# Designing a minibinder against a TPM domain

The target is a TPM domain-containing protein from Verrucomicrobiota.

Target sequence: MSVFSSSPKIDHATVVAAIAAAEQRTSGEIRVVVAKDKVADPVVAAKAHFERLGMTATIERNGVLIYLAPASRAFAVIGDTAIHEKCGESFWKLTAAAMELRFKQGEFTDGLVLGIEKAAAVLAENFPRQPDDRDELPNTVEEA

Starting minibinder, 90 residues: MIYVAHLFNEDDPVGRFVARRAIEEVRRLEEEGSAAGLRFEIHRESTDRGPFLIIRLFIEDDEDEEALRRLREFLRELERLREEEERRRQ

Predicted starting complex, target first:
Amino acid sequence: MSVFSSSPKIDHATVVAAIAAAEQRTSGEIRVVVAKDKVADPVVAAKAHFERLGMTATIERNGVLIYLAPASRAFAVIGDTAIHEKCGESFWKLTAAAMELRFKQGEFTDGLVLGIEKAAAVLAENFPRQPDDRDELPNTVEEA
Amino acid sequence: MIYVAHLFNEDDPVGRFVARRAIEEVRRLEEEGSAAGLRFEIHRESTDRGPFLIIRLFIEDDEDEEALRRLREFLRELERLREEEERRRQ
Repeated sequence: MSVFSSSPKIDHATVVAAIAAAEQRTSGEIRVVVAKDKVADPVVAAKAHFERLGMTATIERNGVLIYLAPASRAFAVIGDTAIHEKCGESFWKLTAAAMELRFKQGEFTDGLVLGIEKAAAVLAENFPRQPDDRDELPNTVEEA
Repeated sequence: MIYVAHLFNEDDPVGRFVARRAIEEVRRLEEEGSAAGLRFEIHRESTDRGPFLIIRLFIEDDEDEEALRRLREFLRELERLREEEERRRQ
């Protein structure tokens, strides 16, 4: 039986709490979107959500979107321009590897939480939270 | 920058079929030089739930319209192949 059966359960409150905790450590904005149904083109969908959520509107250009499409057996991570410039390849490898590890086991909530935590650790080194920082985007997990 | 991962459970016959076609397409793109702007990584792992294939796709310049088009076409082909195989097995 495939671990990517349609309609896996994801604990949104747990993921939202992980995002909130991550953003206390960094000025980077992290958002998660979970697709409810099969998506023909996860990249196009993820990019559309990235723009819709205003993730390019941050001053530091350090927004990160994690897009999970379980029915399509895929996920995407999109980072604005400063992510790769400042964090390098390790951001992508650490974040993605953490999620892959859990997603292979069908542990989608845990995978998202671990991915957020790994992303936050890298972001905190390169974009530490300043005393006067505030969230520029709502802390939400969305299904589309 | 865009990172995409596709996971295939190879104990699933449809997943195995699509995974094999995906590897063939990656190799074709790389041999023909048609993968410019895309970086592919292919990993196989054994798990408690059976063997998995992970295909990772990486685009450094998300303003590279040609690379995005090629990625889009690759992903659409995988979905087409999956739908076709699912229909064949009904």

All structures and binding effects here are computed, and only experiments could confirm them.

## The first strand and its surroundings

The first variant changes the binder's Tyr3 to Lys and Asp48 to Tyr, and its predicted hold on the target loosens sharply. Tyr3, in the first strand, pairs its backbone with target Val77, lies against Trp92 and Ala96, and hydrogen-bonds to Glu100. Asp48, in a loop, has no regular partner. The variant cannot be placed reliably on the target. Losing the aromatic ring is a plausible cause, though the two edits cannot be separated.

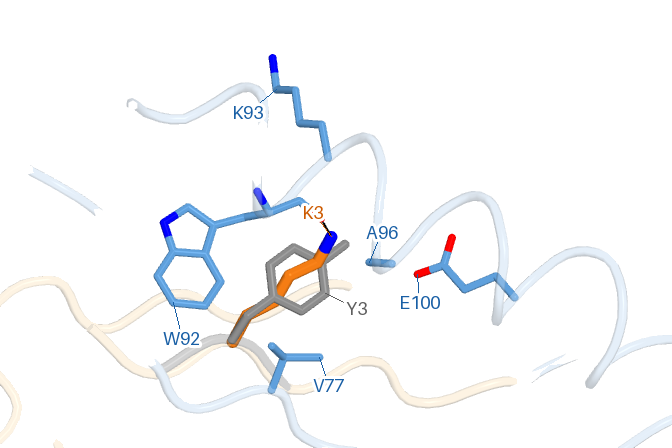
Tyr3 to Lys near target Val77, Trp92, Ala96 and Glu100, with the old side chain in gray, the new one in orange and target residues in blue. Only one of the repeated predictions is pictured each time, with dashes for its possible hydrogen bonds; some don't hold up in repeat predictions, and the text doesn't count them.

Changing Glu60 to Lys and Arg76 to Met is predicted to make the binder bind about as well as before. Loop residue Glu60 only brushes target His84, while Arg76, in the second helix, forms a salt bridge with target Asp41. Neither replacement keeps a steady contact, and binder Leu68 leaves target Lys47. The Asp41 bridge therefore looks dispensable, and the starting design remains the current lead.

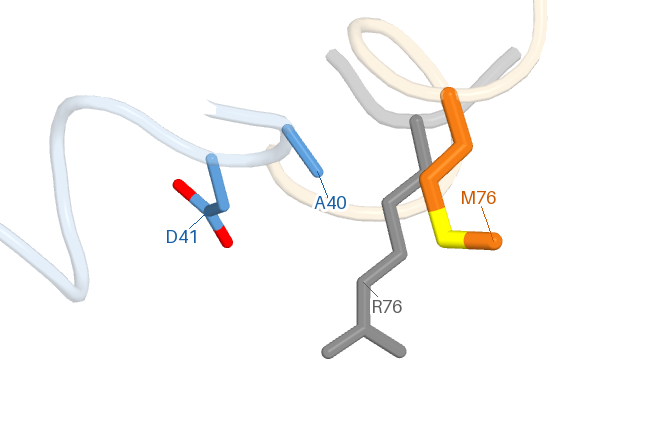
Arg76 to Met, beside target Ala40 and Asp41.

It would seem that Ala5 to Arg leaves predicted affinity far lower. Ala5 hydrogen-bonds through its backbone to target Phe75 and tucks its methyl group against the same residue. With arginine, no dependable binding arrangement emerges. A long, charged side chain probably cannot fit this hydrophobic spot without disturbing the strand pairing.

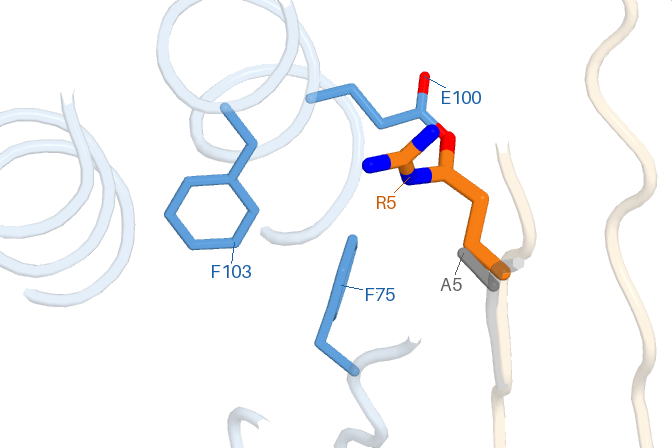
Ala5 to Arg, with target Phe75, Glu100 and Phe103.

The variant with Ile54 to Pro and Arg76 to Leu is predicted to bind less favorably than the current lead. Ile54, in the third strand, rests against target Glu100, which proline hardly reaches. Leu76 trades the Asp41 bridge for a glancing touch on target Ala40. Binder Leu7 and Glu79 also lose their packing against target Lys104 and Lys38, respectively. Since methionine was tolerated at 76, suspicion falls on proline, which lacks the backbone NH that a sheet uses for hydrogen bonding.

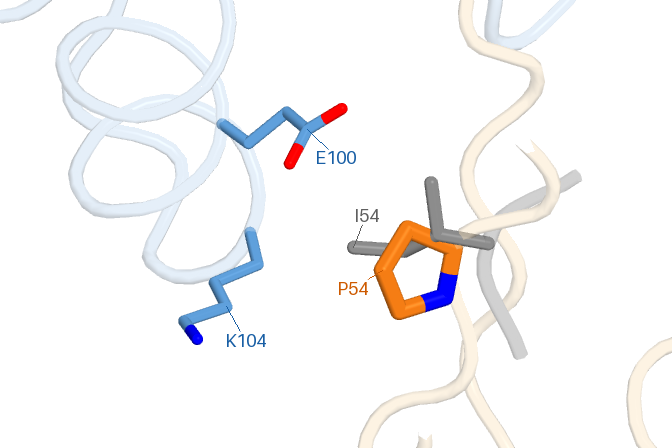
Ile54 to Pro, near target Glu100 and Lys104.

The predicted consequence of Val4 to Leu with Leu7 to Ile is strengthened binding. Val4 only skims the target, whereas the longer leucine settles against its Val43 and Ala76. Ile7 keeps the backbone hydrogen bond to target Arg73 and the contacts with Phe75 and Lys104, but gives up Phe103. Binder Tyr3 also gains packing against target Val77. Fuller hydrophobic contact at position 4 is an appealing explanation, although neither edit is tested alone. Both are carried forward in the current lead.

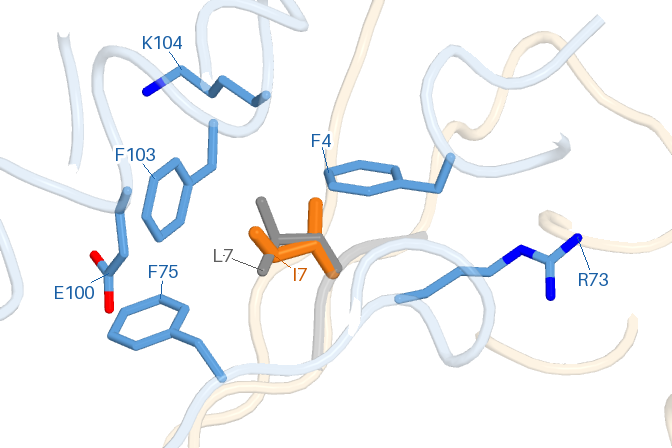
Leu7 to Ile, among target Arg73, Phe75, Phe103 and Lys104.

## The flanks of the paired strands

Phe52 to Trp together with Glu79 to Gln appears strongly detrimental to modelled binding. In the third strand, Trp52 retains phenylalanine's contact with target Lys104 and also reaches target Phe4. In the second helix, Gln79 loses the salt bridge and packing that glutamate had with target Lys38. Binder His6 gains target Arg73, but Leu4 comes away from Val43. The lost charge pair, a shift caused by the bulkier ring, or both could be responsible.

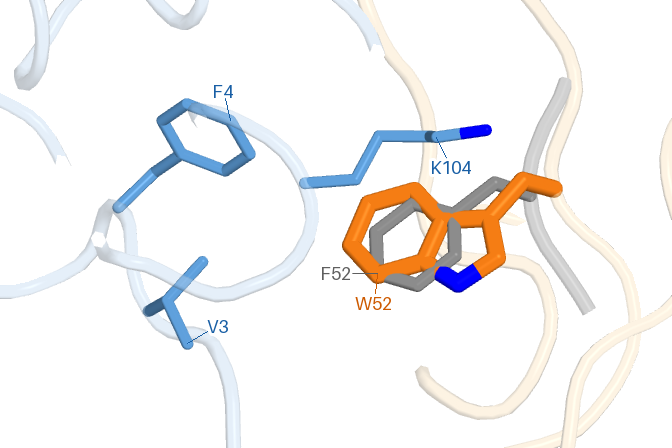
Phe52 to Trp, with target Val3, Phe4 and Lys104.

With Arg39 to Leu and Arg72 to Leu, the binder's predicted grip loosens. Position 39, in the second strand, loses its salt bridge to target Glu89. Position 72, in the second helix, shifts from target Asp41 and Val44 to Val43 and Val44. Some packing appears elsewhere, but binder Asp62 and Leu68 both let go of target Lys47. Removing two positive charges beside acidic target residues may cost more than the new hydrophobic contacts return.

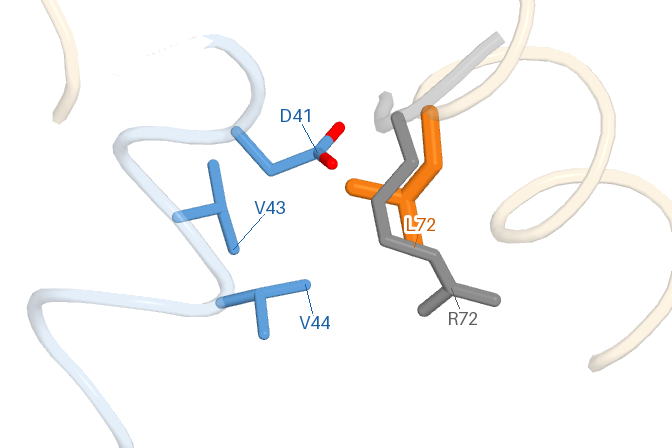
Arg72 to Leu, beside target Asp41, Val43 and Val44.

Changing Arg49 to Gln and Phe52 to Ala is expected to make the binder bind worse. Arg49 reaches from a loop to lie along target Gln105 and hydrogen-bond to its backbone, while the shorter glutamine makes only faint contacts. Ala52 still meets target Lys104, but with much less surface to offer. Binder Glu41 also ends up near the like-charged target Glu89. Any of these could contribute.

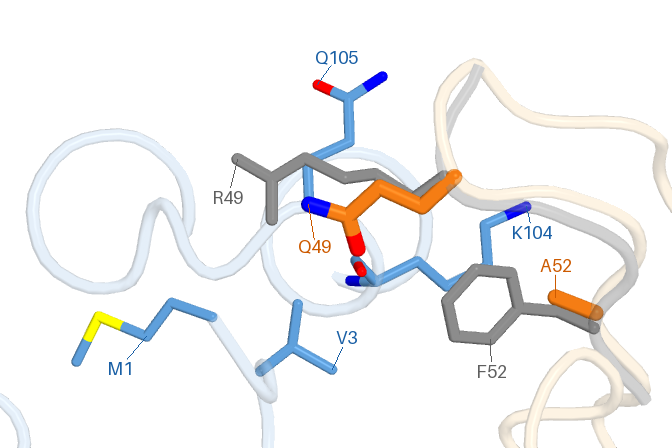
Arg49 to Gln and Phe52 to Ala, near target Val3, Lys104 and Gln105.

## Around target Val43 and His84

Leu75 to Gln seems to leave predicted affinity higher. From the binder's second helix, leucine only grazes target Pro42 and Val43. Glutamine lies against both and hydrogen-bonds to the backbone of Val43, and binder Arg76 moves closer against target Asp41. Backbone groups at the start of a helix often lack partners, which may explain why an amide suits this hydrophobic-looking spot. This single edit joins the current lead.

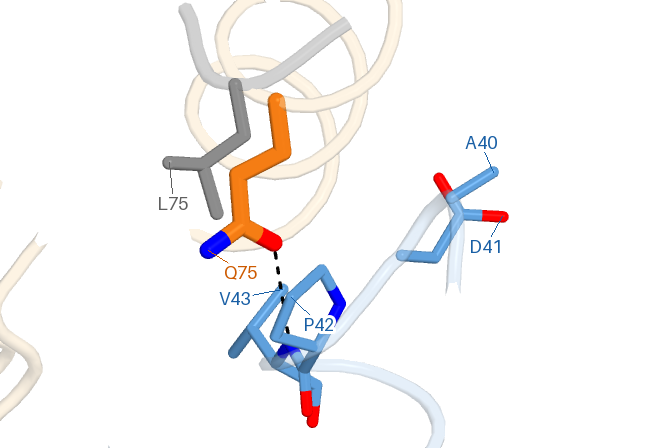
Leu75 to Gln, with target Ala40, Asp41, Pro42 and Val43.

In the modelled complex, the variant with Met1 to Ser and Leu71 to Ile binds more favorably than the current lead. Ser1 keeps the backbone hydrogen bond to target Gly79 and the contact with Trp92, but no longer covers His84. Binder Phe58 now nestles against target His84 and Trp92, and Glu60 also meets His84. Ile71, in the second helix, touches target Val43 as leucine did. The smaller first residue may make room for its neighbors, though the credit belongs to the pair. Both edits are kept.

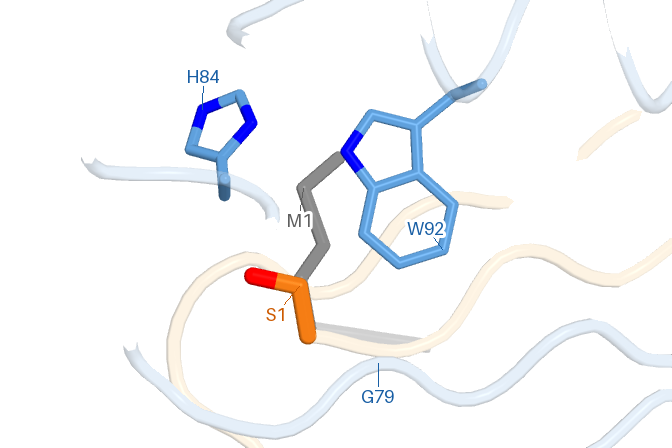
Met1 to Ser, near target Gly79, His84 and Trp92.

Glu60 to Gln results in essentially preserved binding in the prediction. Glutamine lies against target His84 just as glutamate does, while binder Arg72 loses contact with target Asp41. The negative charge at 60 seems unnecessary, and the current lead stays as it is.

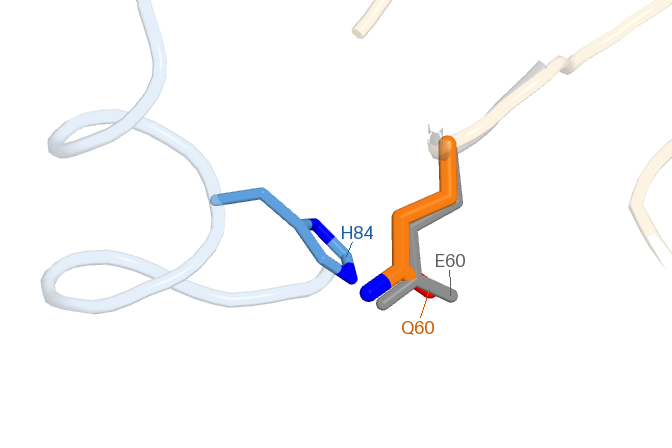
Glu60 to Gln, beside target His84.

## Target Lys104 and the hydrophobic contacts

Phe52 to Asp appears detrimental to predicted binding. Aspartate still touches target Lys104, as binder Ile7 does in this variant, but it forms no salt bridge. An opposite charge is evidently not enough. The ring probably serves better by covering the hydrocarbon stretch of the lysine.

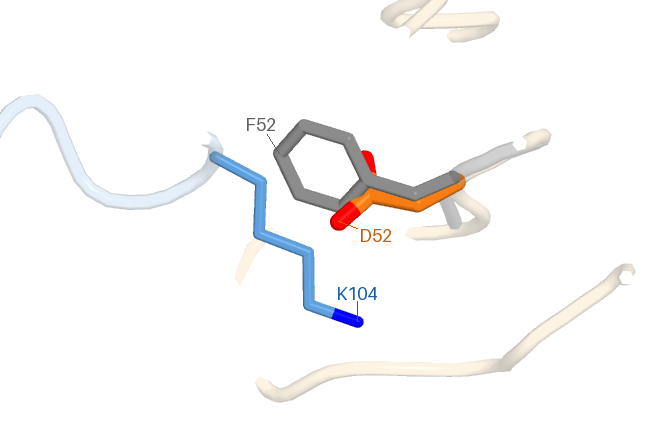
Phe52 to Asp, beside target Lys104.

With Leu4 to Lys and Phe58 to Lys, the computed hold on the target weakens drastically. In the current lead, Leu4 sits against target Val43 and Ala76, and Phe58, in the third strand, against His84 and Trp92. The variant has no trustworthy placement on the target. Burying charges in these largely hydrophobic sites is likely costly, though each lysine's share is unknown.

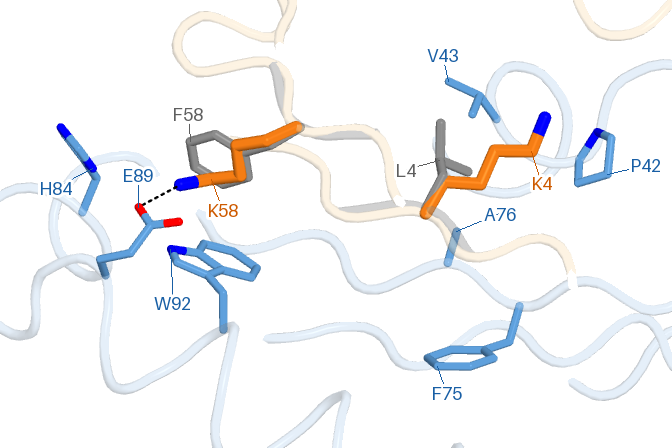
Leu4 to Lys and Phe58 to Lys, with target Val43, Ala76, His84 and Trp92.

Glu45 to Val is predicted to make little difference to how the binder binds. This second-strand position loses its salt bridge to target Lys104, which valine scarcely reaches. Binder Ile7 and Thr47 pick up contacts with that lysine and may compensate. The edit is not kept.

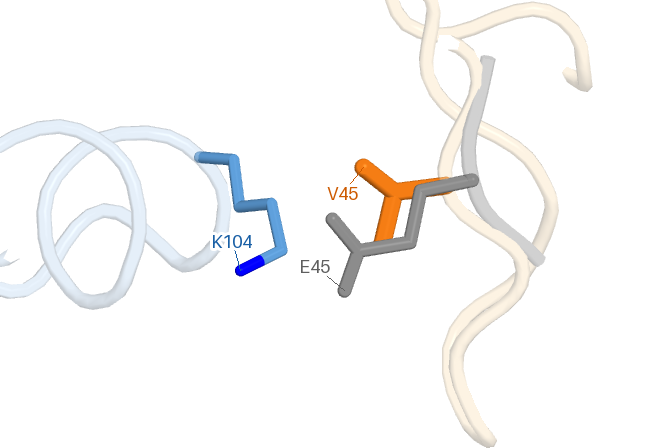
Glu45 to Val, beside target Lys104.

It would seem that Phe52 to Tyr with Ile71 to Val leaves computed affinity about where it was. Tyrosine preserves the ring against target Lys104 and adds a hydrogen bond to its backbone, while valine still reaches target Val43. Binder Ile7 gains Lys104, and Gln75 gains target Asp41. The contacts do not explain why these additions bring no net benefit, and the current lead is unchanged.

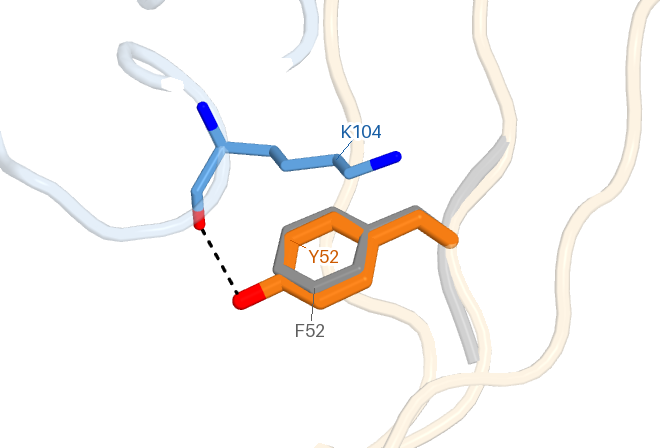
Phe52 to Tyr, beside target Lys104.

## Target His84 and Lys47

The variant with Glu60 to Ala and Leu68 to Pro is expected to bind less favorably than the current lead. Alanine all but loses target His84, and Pro68, in the second helix, gives up leucine's contact with target Lys47. Binder Asp62 swaps a backbone hydrogen bond to Lys47 for a salt bridge, and Leu4 leaves target Ala76. Position 60 has tolerated other changes, so a helix disturbed by proline is the likelier cause, though it is not isolated.

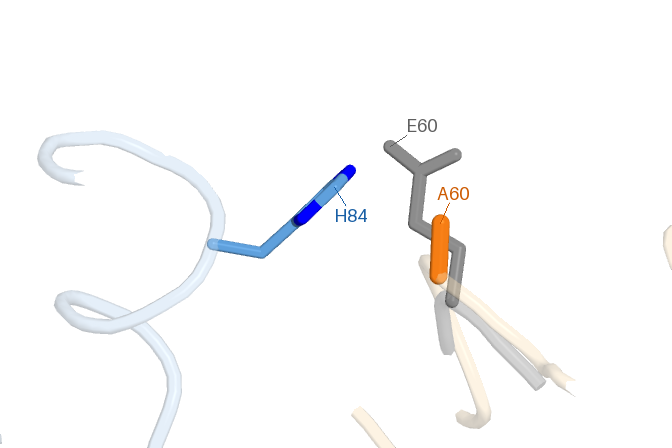
Glu60 to Ala, beside target His84.

## What this target wants

The best design overall carries Met1 to Ser, Val4 to Leu, Leu7 to Ile, Leu71 to Ile and Leu75 to Gln. It is predicted to bind far better than the starting design, with a confidently modelled interface.

Final sequence: SIYLAHIFNEDDPVGRFVARRAIEEVRRLEEEGSAAGLRFEIHRESTDRGPFLIIRLFIEDDEDEEALRRIREFQRELERLREEEERRRQ

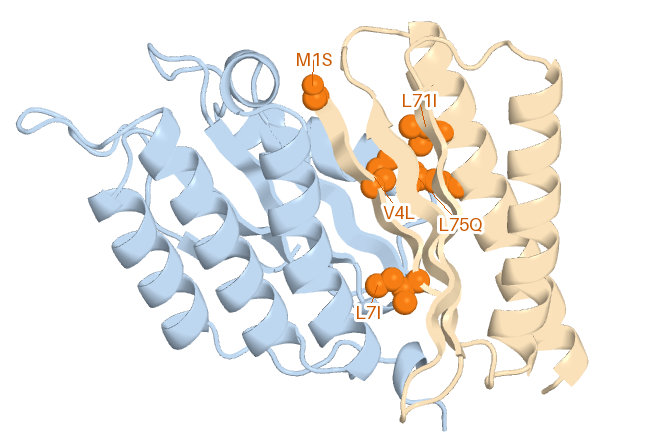
The final complex, with the target in pale blue, the binder in pale orange and side chains that differ from the start as orange spheres.

The predictions favor a first strand whose backbone pairs with target Arg73, Phe75, Val77 and Gly79. Along it, they favor an aromatic Tyr3 against target Trp92, a hydrophobic Leu4 against Val43 and Ala76, and a small Ala5 against Phe75. A short Ser1 goes with binder Phe58 covering target His84 and Trp92.

On one flank, the modelled preference is for a phenylalanine-sized ring at binder position 52 against target Lys104. On the other, it is for a modest hydrophobic residue at 71 and a hydrogen-bonding glutamine at 75, both meeting target Val43. The salt bridges from binder positions 45 and 76 look optional, while Arg39, Arg49, Arg72 and Glu79 are safer retained, on evidence from paired edits only.

The predictions argue against long, charged side chains at binder positions 3, 4, 5 and 58, aspartate at 52, and proline in the third strand or second helix. Of these, only Arg5 and Asp52 are tested alone.